# Antibody Fv substitutions against an Actinomycetes integral membrane protein

Target sequence: MAAWGLLAAWTLHDAEELATMASWAREHRAELTERFPWIPEGVWELDQRHVTVAIGLMGALVASAAASGPKSALYRAAVASFGVHGVIHLAQAAAMRGYTPGAVTAPLVVIPYSVWAWRRLEDRRLPAWSWLLLPLALGGVHAAAHVLTKPRDRHF

Starting binder, with VH and VL each numbered sequentially: VH: EVQLVQSGAEVKKPGASVKVSCEASGYQQNYRYLNWVRQATGQGPEWMGWMDTKDDPPGYAQKFQGRVTLTGDTSISTAYMELSSLRSEDTAVYYCARLYYEVEGRFIQIRRLWGRGTLVTVSS VL: DIVMTQSPSILSASVGDRVTITCRASQTFWFIDAWYQQKPAEAPKLLIYKANGKESGVPSRFSGSGSGTEFTLTISSLQPDDFGIYYCQQDAFLPKNFGQGTKVEIK

All structures and changes in binding here are predicted, not measured.

## VH E102A / VL F93E

Problem: What would you expect from VH E102A / VL F93E?

Solution: Expect much weaker binding, with no reliable pose. In the parent, VH E102 only grazes target K71, while VL F93 in CDR-L3 rests against target P70, Y75 and R120. Glutamate probably suits that ring-packing site poorly, though neither substitution is tested alone.

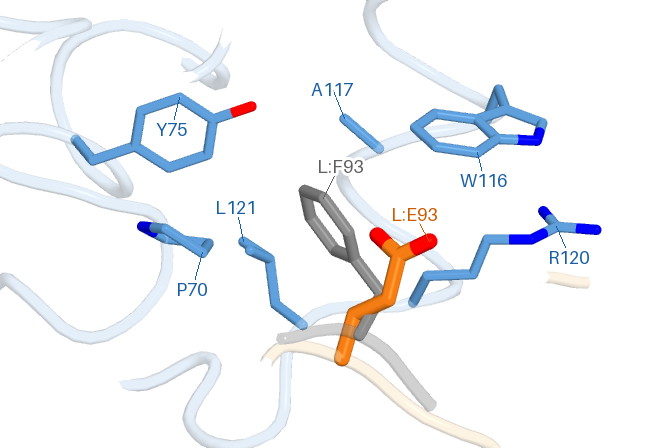
VL F93E overlaid on the parent's pose, with the old side chain gray, the new one orange, and target residues including P70, Y75 and R120 blue. The close-ups each come from a single predicted structure, whose polar contacts are dashed; the description keeps to bonds found in a majority of the models.

## VH R32S/Y101L / VL D91E

Problem: Is VH R32S/Y101L / VL D91E worth making?

Solution: Probably not; binding is predicted to fall sharply, and the pose becomes uncertain. VH R32 sits near the like-charged target R125, and VH Y101 brushes target K71 and E122. VL D91 holds target K71 through a salt bridge and a backbone hydrogen bond. A longer acid might disturb that geometry, but the cause is not isolated.

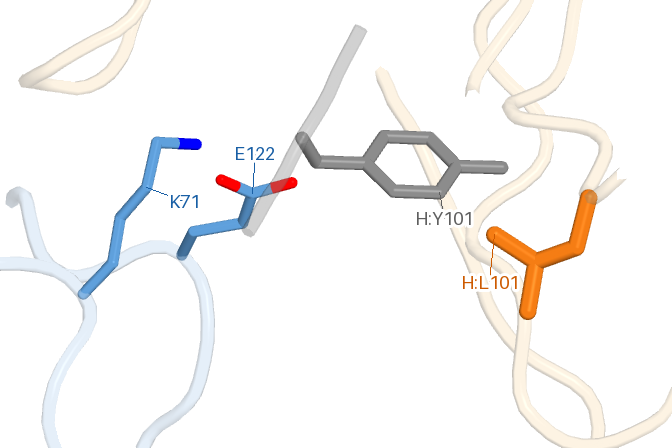
VH Y101L overlaid on the parent's pose, with target K71 and E122.

## VL I32N

Problem: True or false: VL I32N strengthens predicted binding.

Solution: False; it gets much weaker, with no dependable pose. VL I32 in CDR-L1 lies against target P70. Polar asparagine may replace it poorly in this parent, although that contact hardly explains so large a drop.

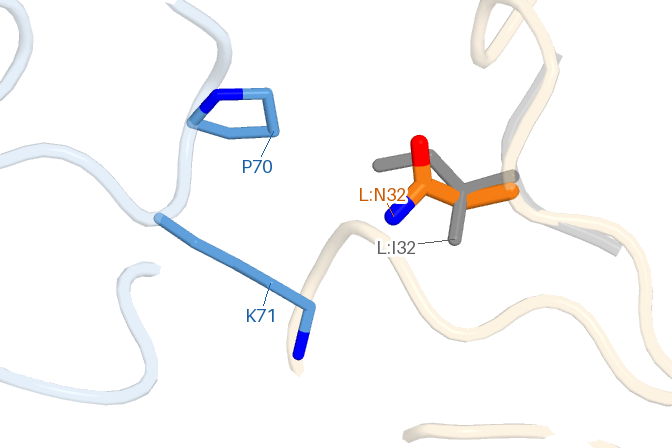
VL I32N overlaid on the parent's pose, with target P70 and K71.

## VL F29L

Problem: Would VL F29L make the binder better?

Solution: Probably, yes; predicted binding improves. VL F29 leans on target W4, whereas leucine makes no lasting contact. Next door, VL W30 leaves target A3, reaches Y75 and hydrogen-bonds to the A66 backbone. The smaller residue may let its neighbor settle better. This mutant becomes the parent.

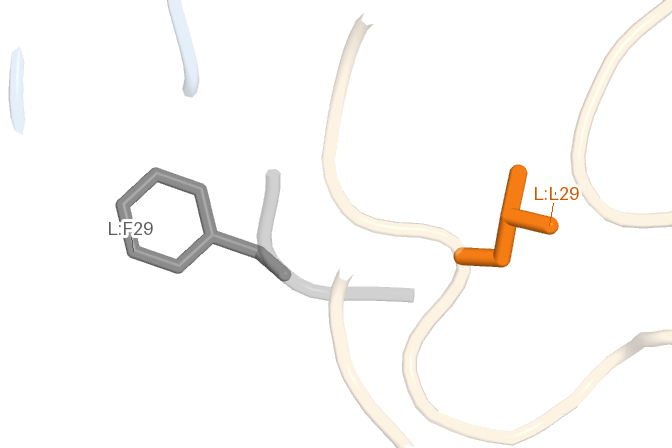
VL F29L, with the old binder overlaid on the new pose and no target residue near enough to draw.

## VL W30S

Problem: What would you expect from VL W30S?

Solution: Expect weaker binding. VL W30 covers target A67, G69, P70 and Y75 and hydrogen-bonds to the A66 backbone. Serine keeps no steady contact, probably because it is too short to reach this patch.

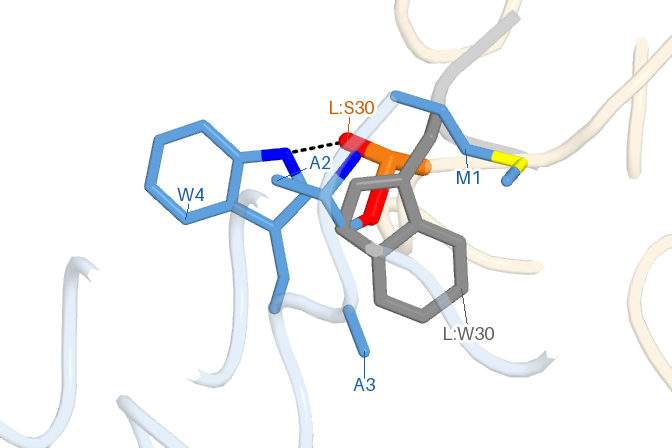
VL W30S, with the old binder overlaid on the new pose beside target M1, A2, A3 and W4.

## VH Y33F/Y101W / VL L94F

Problem: Is VH Y33F/Y101W / VL L94F worth a try?

Solution: Probably not; a large loss is predicted, with no trustworthy pose. VH Y33 skims target R125, and VH Y101 has no stable contact. VL L94 fits against target R120, L121 and E122, and its backbone hydrogen-bonds to that of R120. A rigid ring may crowd this fit, though the VH substitutions could also be responsible.

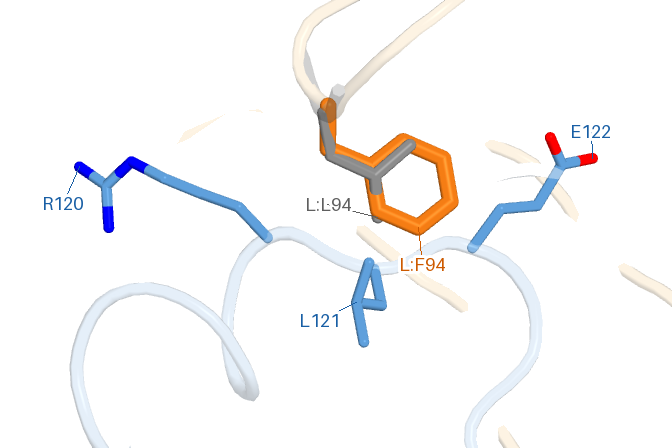
VL L94F with target R120, L121 and E122.

## VL T28D

Problem: True or false: VL T28D strengthens predicted binding.

Solution: False; it is essentially unchanged. VL T28 has no steady contact, while aspartate touches and hydrogen-bonds to target W4. VL Q27 and VL W30 also gain hydrogen bonds, to the backbones of target A3 and A67 respectively. The contacts do not explain the lack of gain, and the parent is kept.

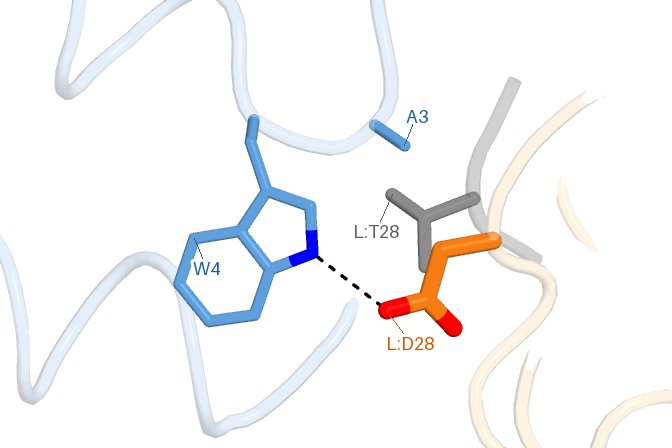
VL T28D with target A3 and W4.

## VH Y33T / VL W30Y/I32N

Problem: Would VH Y33T / VL W30Y/I32N improve the binder?

Solution: Probably, yes; stronger binding is predicted, in a shifted pose. VH Y33 only grazes target R125, but threonine touches and hydrogen-bonds to target E122. VL Y30 keeps the hydrogen bond to the target's A66 backbone and trades Y75 for A3. VL N32 keeps target K71 but leaves P70. VL Q27 and VL F93 also gain contacts near the target's N-terminus.

No substitution can take sole credit, and the earlier loss with VL I32N evidently depends on context. All three are carried forward.

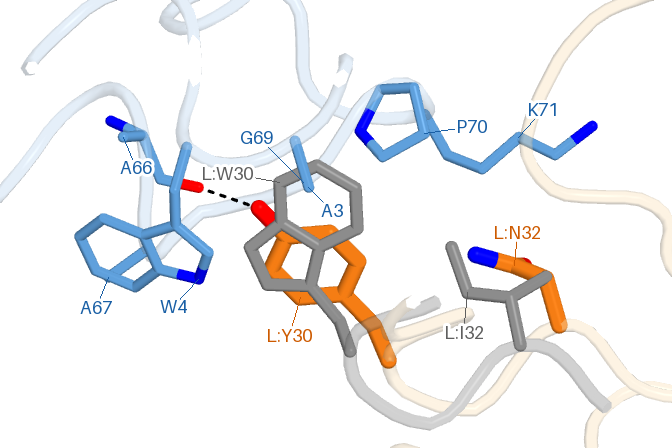
VL W30Y/I32N with target residues including A3, A66, P70 and K71.

## VL N32Q/L94R

Problem: What would you expect from VL N32Q/L94R?

Solution: Expect much weaker binding. VL Q32 touches target K71, as asparagine does. VL R94 keeps the backbone bond to target R120 and adds one to R119, but loses L121 and brings positive charge close to R124. VH T33 and VH W50 lose their packing with target E122. Repulsion and lost packing may outweigh the gains, which include a salt bridge from VH D52 to target R124.

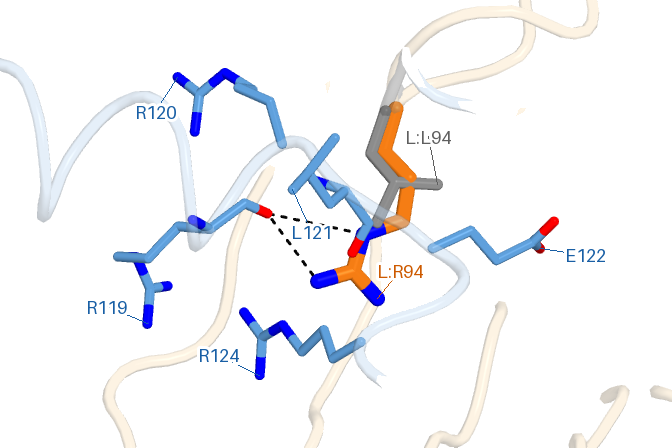
VL L94R with target R119, R120, L121, E122 and R124.

## VL T28D/L29V

Problem: Is VL T28D/L29V worth making?

Solution: Probably, yes; a gain in binding is predicted. VL T28 brushes target A3 and W4, while aspartate packs against W4 and hydrogen-bonds to it. Neither leucine nor valine at VL 29 has a steady contact, so any effect there is probably indirect. VL D91 loses its salt bridge to target K71 but also its unfavorable closeness to E122. This mutant becomes the parent.

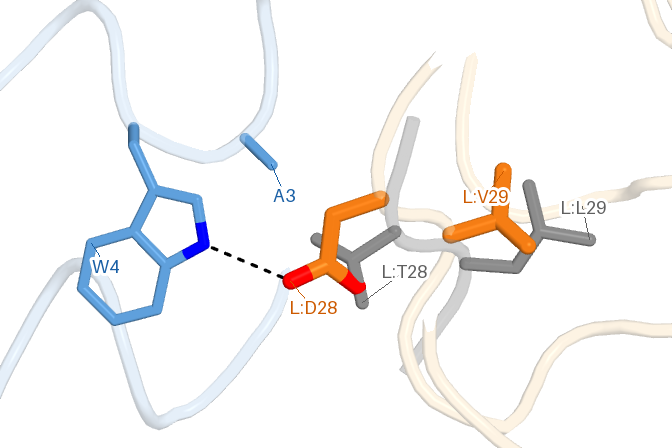
VL T28D/L29V with target A3 and W4.

## VL Y30F

Problem: True or false: VL Y30F strengthens predicted binding.

Solution: False; it gets much weaker. Phenylalanine covers the same target residues as tyrosine (A3, A67, G69 and P70) but loses the hydrogen bonds to the A3 and A66 backbone. Only a hydroxyl is removed, which points to those bonds as important. The return of the salt bridge between VL D91 and target K71 does not compensate.

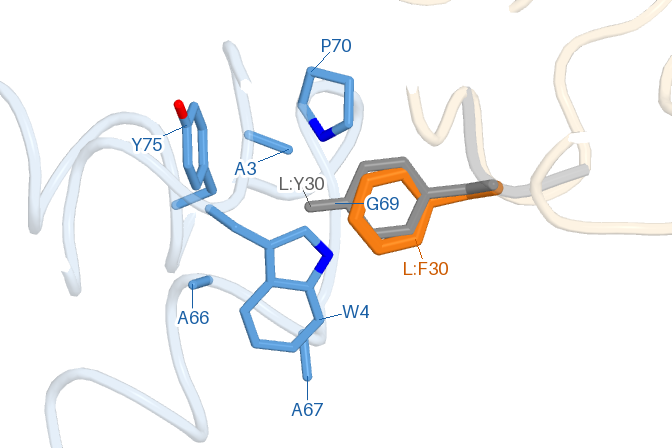
VL Y30F with target residues including A3, A66, A67 and P70.

## VL Y30W

Problem: Would VL Y30W make the binder better?

Solution: Probably not; predicted binding looks worse, though less so than with phenylalanine. Tryptophan hydrogen-bonds to the backbone of target A66 and A67, but loses the bond to A3 and the packing on A67. VL D91 again regains its salt bridge. The indole NH seems only a partial replacement for the tyrosine hydroxyl.

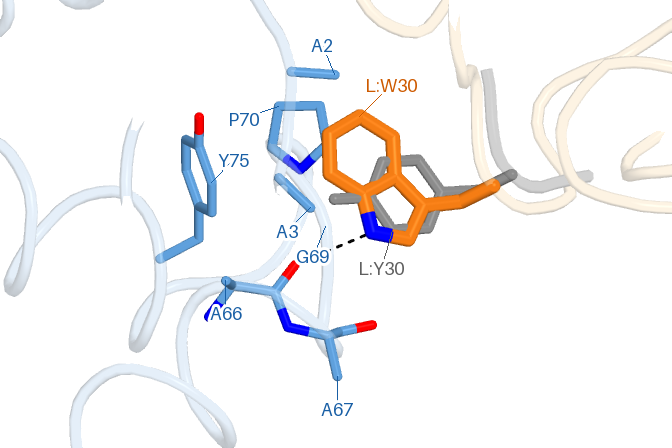
VL Y30W with target residues including A3, A66, A67 and P70.

## VL L94W/P95E

Problem: What would you expect from VL L94W/P95E?

Solution: Expect much weaker binding and a shifted pose. VL W94 stays on target R120 and hydrogen-bonds to the R119 backbone, but gives up L121 and E122. VL P95 has no steady contact, whereas glutamate forms a salt bridge with target R120. VH D56 pairs with target R124, while VL F93 and VL K96 lose packing with target A3 and E122 respectively. Added bulk, loss of the rigid proline, or both may unseat CDR-L3.

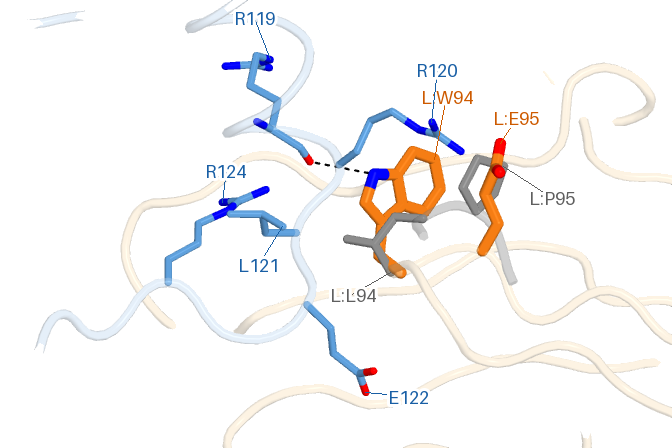
VL L94W/P95E with target R119, R120, L121, E122 and R124.

## VL D28T

Problem: Is VL D28T worth a try?

Solution: Probably not; binding is predicted to fall steeply. Threonine loses aspartate's packing and hydrogen bond with target W4. The pose shifts, and VL Y30 and VL F93 both lose target A3. VL D28 therefore seems to anchor the target's N-terminus in this parent, although it brings no gain in the earlier one.

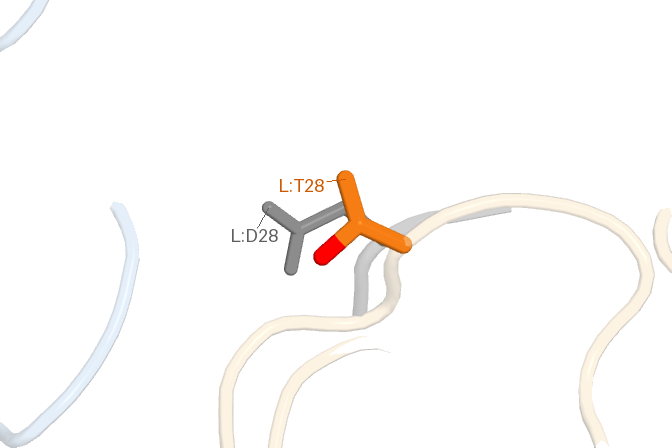
VL D28T, with the old binder overlaid on the new pose and no target residue near enough to draw.

## VH Y100R / VL N32V/F93G

Problem: True or false: VH Y100R / VL N32V/F93G strengthens predicted binding.

Solution: False; it gets far weaker, with no reliable pose. VH Y100 grazes target K71 and E122, and VL N32 rests on K71. VL F93 spans target A2, A3, P70, Y75, R120 and L121. Stripping it to glycine is a plausible cause, but the other substitutions may contribute.

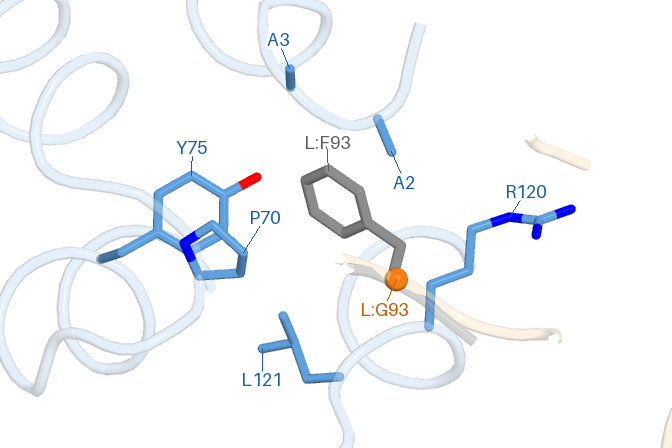
VL F93G overlaid on the parent's pose, with target A2, A3, P70, Y75, R120 and L121.

## The final design

The best design carries VH Y33T and VL T28D/F29V/W30Y/I32N. It is predicted to bind far better than the starting binder, and its modelled interface is moderately confident.

Final sequence: VH: EVQLVQSGAEVKKPGASVKVSCEASGYQQNYRTLNWVRQATGQGPEWMGWMDTKDDPPGYAQKFQGRVTLTGDTSISTAYMELSSLRSEDTAVYYCARLYYEVEGRFIQIRRLWGRGTLVTVSS VL: DIVMTQSPSILSASVGDRVTITCRASQDVYFNDAWYQQKPAEAPKLLIYKANGKESGVPSRFSGSGSGTEFTLTISSLQPDDFGIYYCQQDAFLPKNFGQGTKVEIK

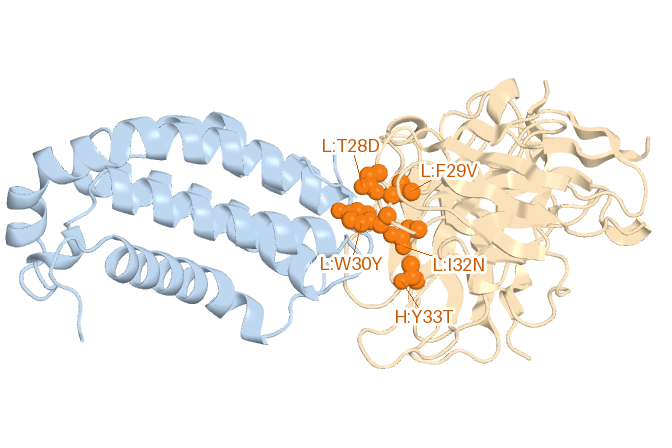
The final complex, with the target pale blue, the binder pale orange and side chains that differ from the start as orange spheres.

## What this target wants

The predictions favor an interface carried mainly by VL. In CDR-L1, VL 30 prefers an aromatic ring that also donates a hydrogen bond: tyrosine covers the patch around target P70 and bonds to the A3 and A66 backbone. Aspartate at VL 28 holds target W4 in the final setting, with VL Q27 on target M1 and A2. A smaller aliphatic residue is favored over phenylalanine at VL 29, while asparagine at VL 32, beside target K71, succeeds only alongside other substitutions.

In CDR-L3, the predictions favor keeping the broad aromatic packing of VL F93 and the fit of VL L94 along target R120 to E122, though both are changed only in combinations. VL D91 hydrogen-bonds to target K71, and VL K96 pairs with target E122. VH W50 adds packing on target E122, and VH Y101 a hydrogen bond to target R125.

They disfavor a short side chain or a ring without a donor at VL 30 and, more tentatively, removing the ring at VL 93 or placing bulk or positive charge at VL 94. Extra salt bridges do not make up for lost packing and hydrogen bonds in these mutants.